Side-chain swaps in an antibody Fv modelled against a DUF4286 family protein

The binder covers a helix and the long loop that follows it on the target, a DUF4286 family protein from Gammaproteobacteria. The heavy chain (HC) lies along the helix, and the light chain (LC) over the loop. All structures are computed, and every effect described comes from a prediction of the interface, not from a measurement.

Target: MKSGKKTQTAYLIAFTNPLPGKEDEYNQWYDKVHLKEVVAIDGFISGRRFKLAPHQMGGAEHQYRYMVMYEVESGKSKTIIEKLVATMPGMRIDPVVDLAESPNFLVESIGDRYLK

Starting Fv: VH: EVQLQESGPSLVKPSQTLSLTCSVTGDSVDVGLWSWIRKFPGNKLEYMGYINLEGDTYYHPSLKSRISITRDTSKNQYYLQLNSVTTEDTATYYCASEIQYVWGAGTTVTVSS VL: DIVLTQSPATLSVTPGDSVSLSCRASQSVHQILHWYQQKSHESPRLLIKYVRKRMSGIPSRFSGSGSGTDFTLSINSVETEDFGMYFCQQGKSNPLTFGGGTKLEIK

Predicted starting complex, target first:
């Protein structure tokens, strides 16, 4: 299993929204502080933020306007959650993000990237 | 199904060492964050500390000189040791999983002559 | 240490009443404030995370509000199974701390 680790990918995918009226502060905090703090956690490799695109299937309304994809070490999903929980009290979390509605998902690849 | 169960003495004399065991079923102690919390008479709760997968510990600053949290992965257990106890250490002691949000039933320890 | 002060210490009510339990922090914890319930002879149970997110299986009569330093747990139409202790807990800074608790008891 571990011999294929270099070809396997894993991600922590997190969805958040800014608190009402705090979108500029939320983006500044995420870009300048939060992304760096999370990527610095052992087992994280990189992170990239996304904004909901203006055109969507099935209409324009979606619950979350922002997403981040963190690449994490494959085969260590159990330890990634542990590291997040242990690090959280030391993180700078500005009062700009809705933490109550902040789902995240750890995912592992199950196939090779298919290229056209 | 994660379950945690505390065990150990119910009575300890002042100046002695309190030693408690948490037995875990349904999950492995070699991964995760495994903590001890205590509830004093009068219902005050205190977060005592935890042990992580690497064996690293965090301890409440007020306990740091006399607390030790360790584990034995072959028995799937982790332990609390609290040195030099006084009557102020009388409490119900809980073990808990910080990731699964599951607590043991608790064990009451009285420190008394 | 961040001190959490819960009030009242005891709240005596009749089933069907609606109640509010207060938790005030000595410094801002932003939204990193959680609520636990402990019934007699039971382990504490996490009710609400991050001020207002109910955990799975928690009835909708429980709700939370607040931010910064002032927080409220509300119970609409208290049921007999709701009697017990309620604790707030902050996760903003180590050491993690709990409030002194509010006892909800039958009148």
């Amino acid at each position: 299993m571990k011999s294929g680790k270099k070809t396997q990918t894993a991600y922590l995918i997190a969805f958040t929204n800014p608190l009402p009226g705090k979108e500029d502060e939320y983006n500044q905090w995420y870009d300048k502080v939060h992304l760096k703090e999370v990527v610095a956690i052992d087992g994280f490799i990189s992170g990239r933020r996304f904004k909901l695109a203006p055109h969507q299937m099935g209409g324009a309304e979606h619950q979350y306007r922002y997403m981040v994809m963190y690449e994490v070490e494959s085969g260590k999903s159990k330890t990634i959650i542990e590291k997040l929980v242990a690090t959280m009290p030391g993180m700078r979390i500005d009062p700009v993000v809705d933490l109550a509605e902040s789902p995240n998902f750890l995912v592992e690849s199950i196939g090779d990237r298919y290229l056209k | 199904e994660v379950q945690l169960q505390e065990s150990g003495p119910s009575l300890v004399k002042p100046s002695q060492t309190l030693s408690l065991t948490c037995s875990v079923t349904g999950d492995s102690v070699d991964v995760g964050l495994w903590s001890w919390i205590r509830k004093f008479p009068g219902n005050k709760l205190e977060y005592m500390g935890y042990i992580n997968l690497e064996g690293d510990t965090y301890y409440h600053p007020s306990l740091k000189s006399r607390i030790s949290i360790t584990r034995d992965t072959s028995k799937n257990q982790y332990y609390l040791q609290l040195n030099s106890v006084t009557t102020e250490d009388t409490a119900t002691y809980y073990c808990a999983s910080e990731i699964q949000y599951v607590w043991g039933a608790g064990t009451t320890v009285t420190v008394s002559s | 240490d961040i001190v959490l002060t819960q009030s009242p210490a005891t709240l005596s009510v009749t089933p069907g009443d609606s109640v509010s339990l207060s938790c005030r922090a000595s410094q801002s914890v932003h939204q990193i404030l959680h609520w636990y319930q402990q019934k007699s002879h039971e382990s504490p149970r996490l009710l609400i995370k991050y001020v207002r997110k109910r955990m799975s299986g928690i009835p909708s009569r429980f709700s939370g509000s607040g931010s910064g330093t002032d927080f409220t747990l509300s119970i609409n139409s208290v049921e007999t199974e709701d009697f017990g202790m309620y604790f707030c807990q902050q996760g903003k800074s180590n050491p993690l701390t709990f409030g002194g608790g509010t006892k909800l008891e039958i009148k």

Numbering runs sequentially along each chain, without an antibody scheme. Binder residues are marked HC or LC, and unmarked residues belong to the target.

The first mutant changes LC isoleucine 32 to phenylalanine and is probably a weaker binder than the starting design. This CDR-L1 isoleucine rests against Ile93 and Leu99. The ring keeps both and reaches Met88, but LC His30 loses Pro95 and LC Leu96 loses Pro89, suggesting that the extra bulk unsettles neighbouring contacts.

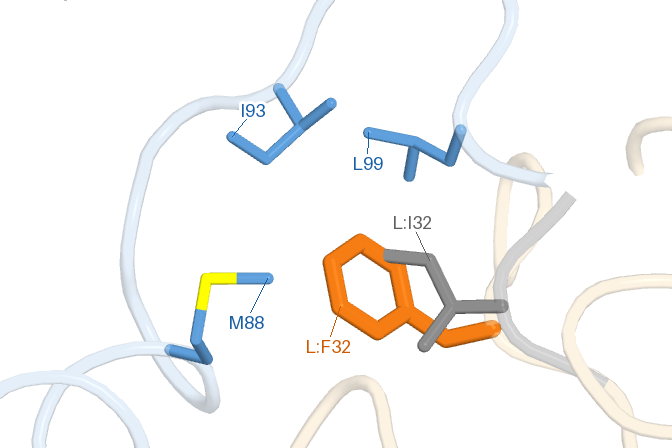
LC isoleucine 32 to phenylalanine near Met88, Ile93 and Leu99, with the old side chain gray, the new one orange and target residues blue. The close-ups each come from a single predicted structure, whose polar contacts are dashed; the text goes by what most predictions agree on, which may be fewer bonds.

With HC leucine 53 to phenylalanine and HC glutamate 54 to glutamine together, predicted affinity falls sharply. In CDR-H2, the leucine lies against Thr79 and Glu82, while the glutamate pairs with Lys83 despite the like charge of nearby Asp42. The mutant cannot be placed reliably, and either added bulk or the missing charge could be responsible.

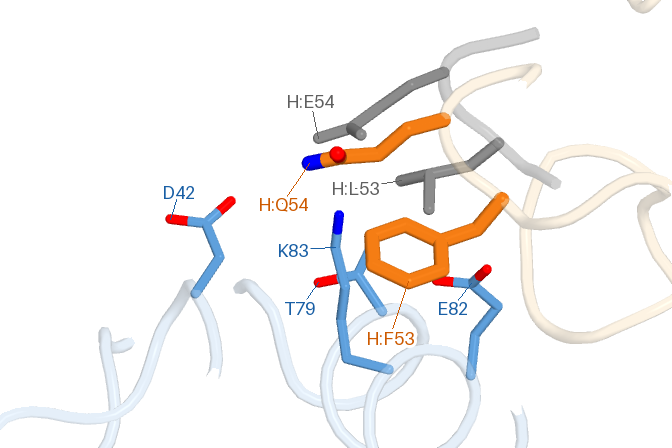
HC leucine 53 to phenylalanine and glutamate 54 to glutamine, overlaid on the earlier pose with Asp42, Thr79, Glu82 and Lys83.

With LC histidine 30 to asparagine and LC serine 93 to glutamine, the target is predicted to be engaged better than by the starting design. The histidine leans on Asp94 and Pro95; the asparagine keeps Pro95 and hydrogen-bonds to the Ile93 backbone. LC Lys92 also gains a backbone-to-backbone bond with Gly90. The serine only grazes Pro89 and the glutamine makes no lasting contact, but the two effects cannot be separated. Both swaps are carried forward.

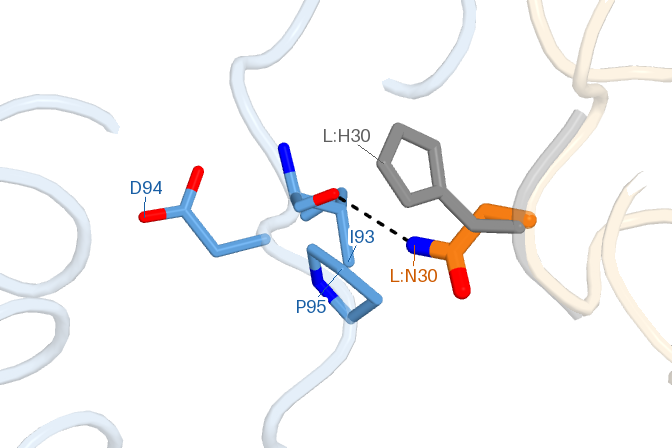
LC histidine 30 to asparagine beside Ile93, Asp94 and Pro95.

In the mutant combining LC asparagine 30 to aspartate with LC lysine 53 to aspartate, the modelled interaction is greatly weakened. The asparagine bonds to the loop backbone, and the CDR-L2 lysine touches Ala100 and pairs with Glu101. No dependable pose emerges. Both swaps put negative charge near an acidic loop, so repulsion is a plausible cause.

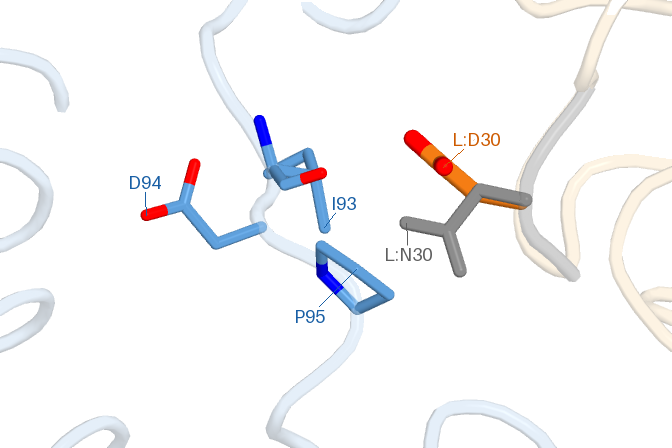
LC asparagine 30 to aspartate, overlaid on the earlier pose with Ile93, Asp94 and Pro95.

Changing HC leucine 33 to arginine brings a large predicted impairment. This CDR-H1 leucine covers Val85 and Ala86 on the helix. The mutant's position is uncertain, but a long, charged side chain presumably suits that nonpolar patch poorly.

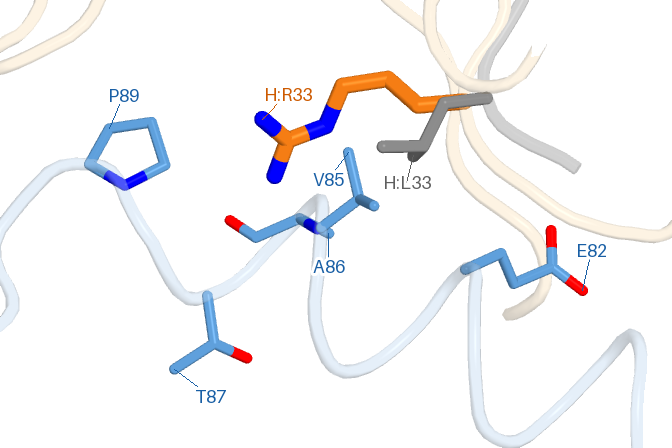
HC leucine 33 to arginine, overlaid on the earlier pose with Glu82, Val85, Ala86, Thr87 and Pro89.

Against the best design so far, the LC glycine 91 to serine mutant is probably the stronger binder. Both residues merely brush Pro89, so contacts do not explain the gain; serine may restrain CDR-L3, which glycine leaves flexible. The swap is kept.

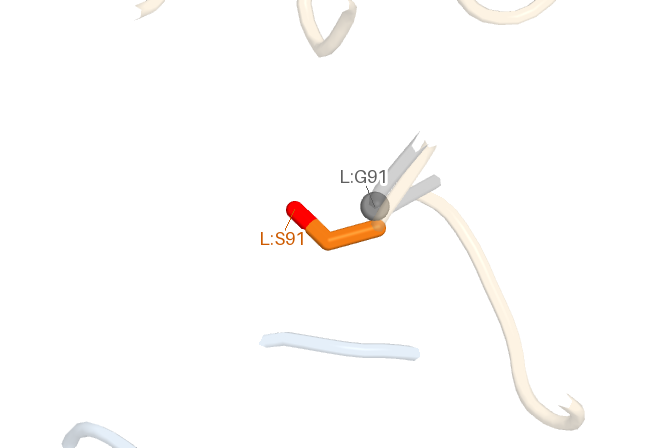
LC glycine 91 to serine, with no target residue close enough to show.

For the mutant pairing HC leucine 33 to lysine with LC glutamine 31 to tyrosine, computed affinity drops steeply. The leucine contacts Glu82, Val85 and Ala86, and the glutamine hydrogen-bonds to the backbone of Val97 and Leu99. The model finds no convincing arrangement. Lysine echoes the earlier arginine, and tyrosine lacks the bonding amide, so either could contribute.

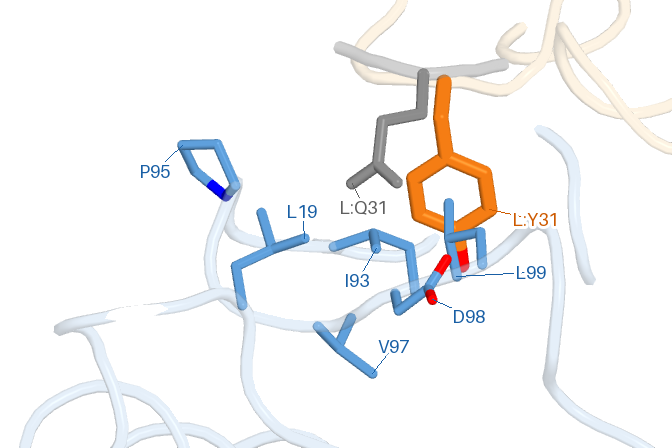
LC glutamine 31 to tyrosine, overlaid on the earlier pose with Leu19, Ile93, Pro95, Val97, Asp98 and Leu99.

With LC asparagine 30 to serine in place, the target is expected to be held less well than by the best design so far. The asparagine now bonds to the backbone of both Ile93 and Asp94, whereas serine, apparently too short, only skims Ile93 and Pro95. LC Gln31 also loses its bond to Leu99, and a new salt bridge from LC Arg52 to Glu101 does not compensate.

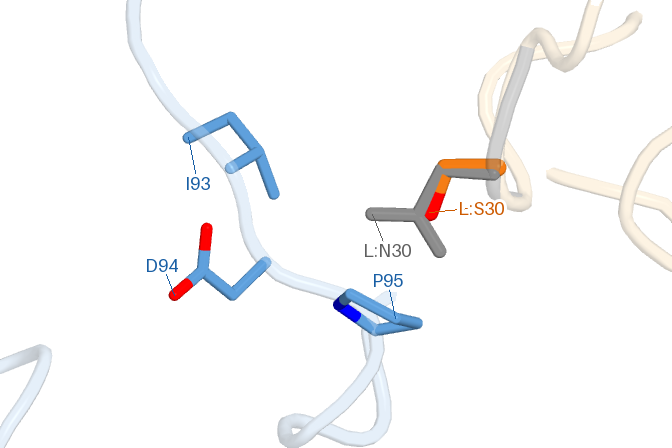
LC asparagine 30 to serine beside Ile93, Asp94 and Pro95.

When HC leucine 53 to phenylalanine is joined by LC arginine 52 to tryptophan, the predicted interaction is severely weakened. The leucine sits against Thr79 and Glu82, its backbone bonding to the latter, and the arginine pairs with Asp98 and touches Ala100. The mutant has no trustworthy pose. Tryptophan cannot form that salt bridge, although the phenylalanine may share the blame.

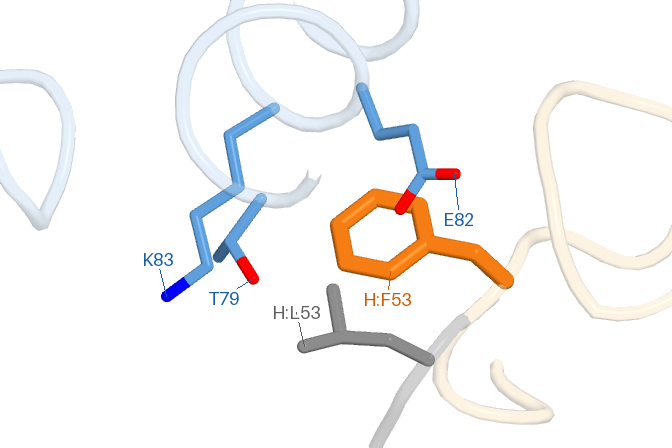
HC leucine 53 to phenylalanine near Thr79, Glu82 and Lys83.

The HC aspartate 27 to phenylalanine swap is a probable impairment, and a large one. The CDR-H1 aspartate forms a salt bridge with Lys78. Phenylalanine offers that lysine no counter-charge, which may be why the complex is no longer modelled with confidence.

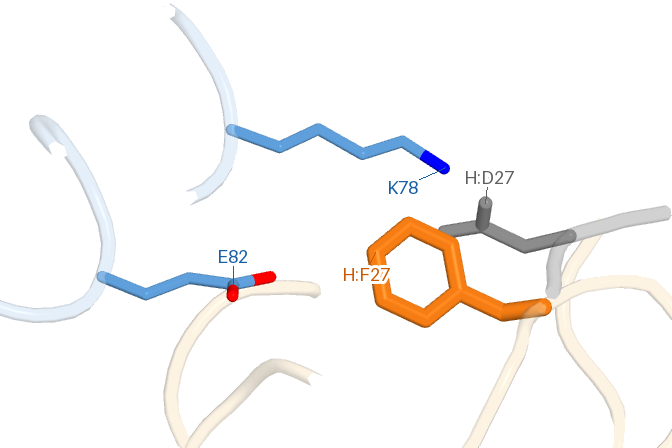
HC aspartate 27 to phenylalanine near Lys78 and Glu82.

The LC arginine 52 to phenylalanine mutant is probably a much weaker binder than the best design so far. Its placement is unresolved, as with tryptophan, but this time the swap stands alone. The arginine's pairing with Asp98 seems to matter more than anything a ring could offer Ala100.

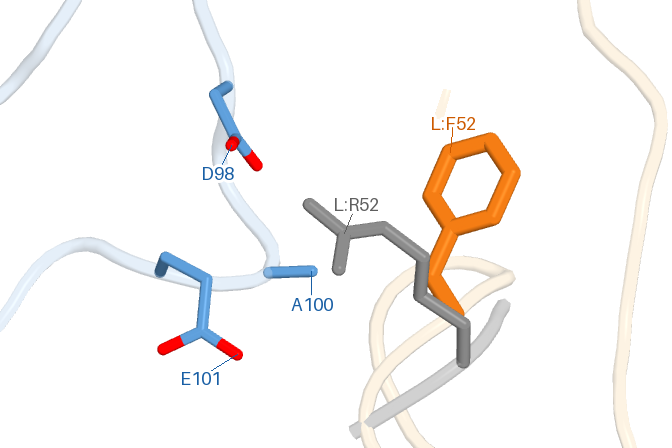
LC arginine 52 to phenylalanine near Asp98, Ala100 and Glu101.

With LC lysine 92 to threonine, predicted affinity decreases. Both CDR-L3 residues make the same backbone bond to Gly90, and LC Arg52 even gains a salt bridge to Glu101. The contacts leave the decline unexplained.

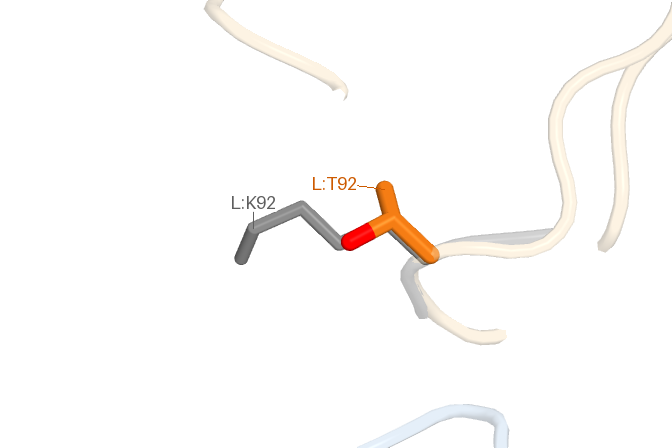
LC lysine 92 to threonine, with no target residue close enough to show.

With HC tyrosine 50 to phenylalanine, the modelled target is engaged about as well as by the best design so far. Either CDR-H2 ring makes only slight contact with Ala86, so the hydroxyl appears to add little. Tyrosine is retained.

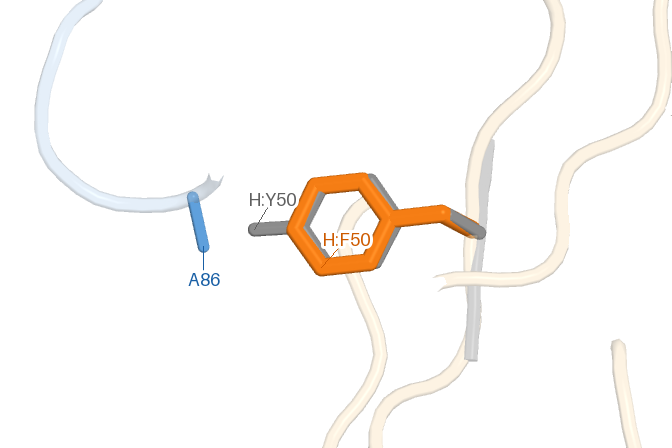
HC tyrosine 50 to phenylalanine beside Ala86.

In the HC valine 31 to glutamate mutant, the computed interaction is strengthened. Valine simply lies against Lys78. Glutamate keeps that contact and adds a salt bridge, which likely outweighs the loss of the backbone bond from HC Leu53 to Glu82. This becomes the best design so far.

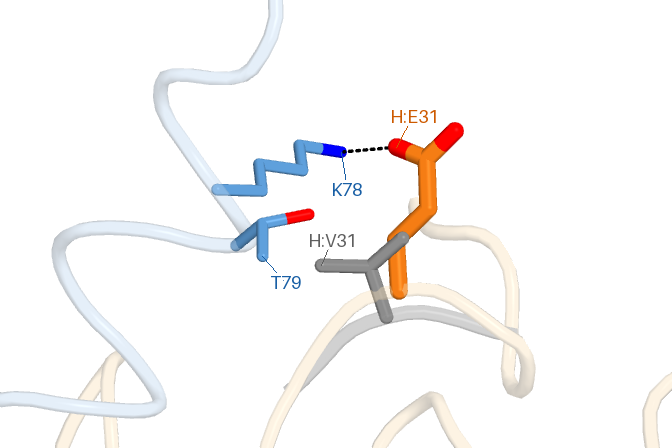
HC valine 31 to glutamate near Lys78 and Thr79.

Together, HC glutamate 54 to tyrosine and LC asparagine 94 to phenylalanine give a major predicted impairment. The glutamate pairs with Lys83, while the CDR-L3 asparagine hardly reaches Pro89. No credible pose is found. This is another setback involving loss of the Lys83 salt bridge, but again a second swap clouds the cause.

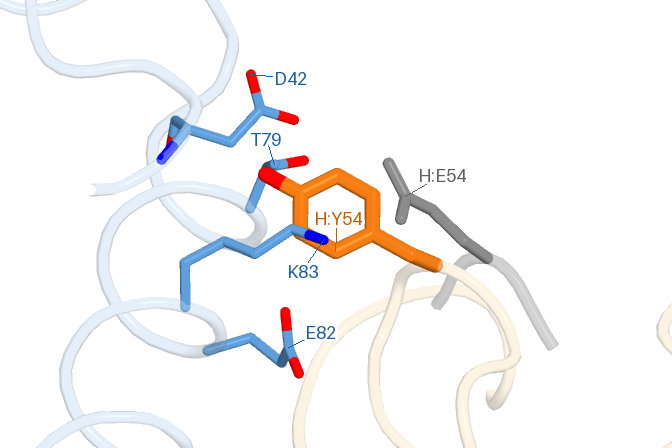
HC glutamate 54 to tyrosine, overlaid on the earlier pose with Asp42, Thr79, Glu82 and Lys83.

The mutant carrying HC leucine 33 to alanine and LC serine 91 to alanine is probably far weaker than the best design so far. Where leucine spans Glu82, Val85 and Ala86, alanine just grazes Glu82. The marginal LC contact with Pro89 is unchanged. Lost nonpolar coverage of the helix is the likelier cause, though the LC swap may contribute.

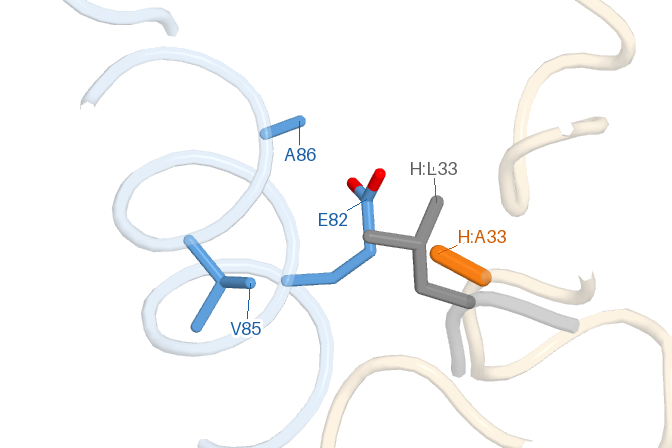
HC leucine 33 to alanine near Glu82, Val85 and Ala86.

With HC leucine 53 to serine, expected affinity increases. Serine gives up the leucine's packing against Thr79 and Glu82 but hydrogen-bonds to Glu82 through both hydroxyl and backbone. The HC Gly32 backbone also bonds to Glu82, and HC Tyr50 settles against Ala86. HC Leu33 and HC Asn52 lose contact with Glu82, and HC Asp27 loses its salt bridge. On balance, the carboxylate seems better served by hydrogen-bond donors than by bulk. The swap is carried forward.

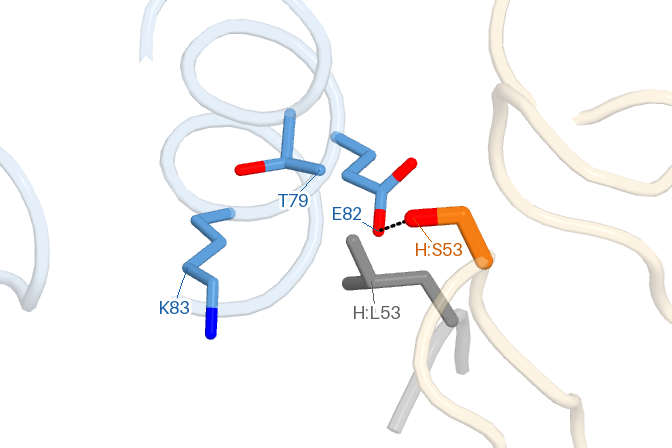
HC leucine 53 to serine near Thr79, Glu82 and Lys83.

With LC serine 91 to threonine in place, the target is predicted to be engaged about as well as before. Both small hydroxyl side chains scarcely meet Pro89, and the added methyl appears to be tolerated. Serine stays.

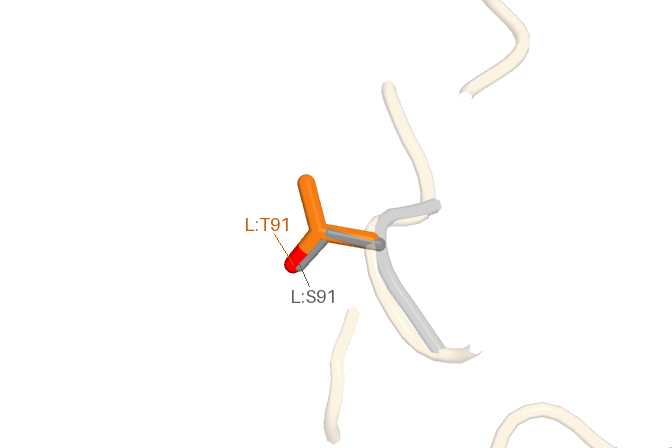
LC serine 91 to threonine, with no target residue close enough to show.

The best design overall combines HC valine 31 to glutamate, HC leucine 53 to serine, LC histidine 30 to asparagine, LC glycine 91 to serine and LC serine 93 to glutamine. It is predicted to bind far better than the starting design, and its interface is modelled with confidence.

Final Fv: VH: EVQLQESGPSLVKPSQTLSLTCSVTGDSVDEGLWSWIRKFPGNKLEYMGYINSEGDTYYHPSLKSRISITRDTSKNQYYLQLNSVTTEDTATYYCASEIQYVWGAGTTVTVSS VL: DIVLTQSPATLSVTPGDSVSLSCRASQSVNQILHWYQQKSHESPRLLIKYVRKRMSGIPSRFSGSGSGTDFTLSINSVETEDFGMYFCQQSKQNPLTFGGGTKLEIK

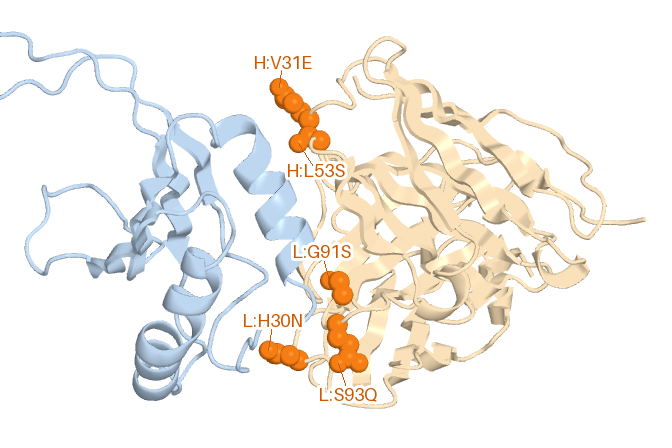
The final complex, with the target pale blue, the binder pale orange and side chains that differ from the start as orange spheres.

Along the helix, the predictions favor leucine at HC 33 to cover Val85 and Ala86, and a small hydrogen-bond donor at HC 53 for Glu82. They also favor acidic residues at HC 27 and HC 31 near Lys78, although neither salt bridge persists in the final model. HC Glu54 pairs with Lys83, but its value is not tested alone.

Along the loop, they favor amides at LC 30 and LC 31 to bond to the target backbone, isoleucine at LC 32 against Ile93 and Leu99, and positive charges at LC 52 and LC 53 facing Asp98 and Glu101. The evidence for LC 31 and LC 53 comes only from paired swaps. Serine or threonine at LC 91 and lysine at LC 92 are preferred for reasons the contacts do not reveal. The predictions argue against positive charge at HC 33, added negative charge beside the acidic loop, and aromatic rings in place of salt-bridging side chains or LC Ile32.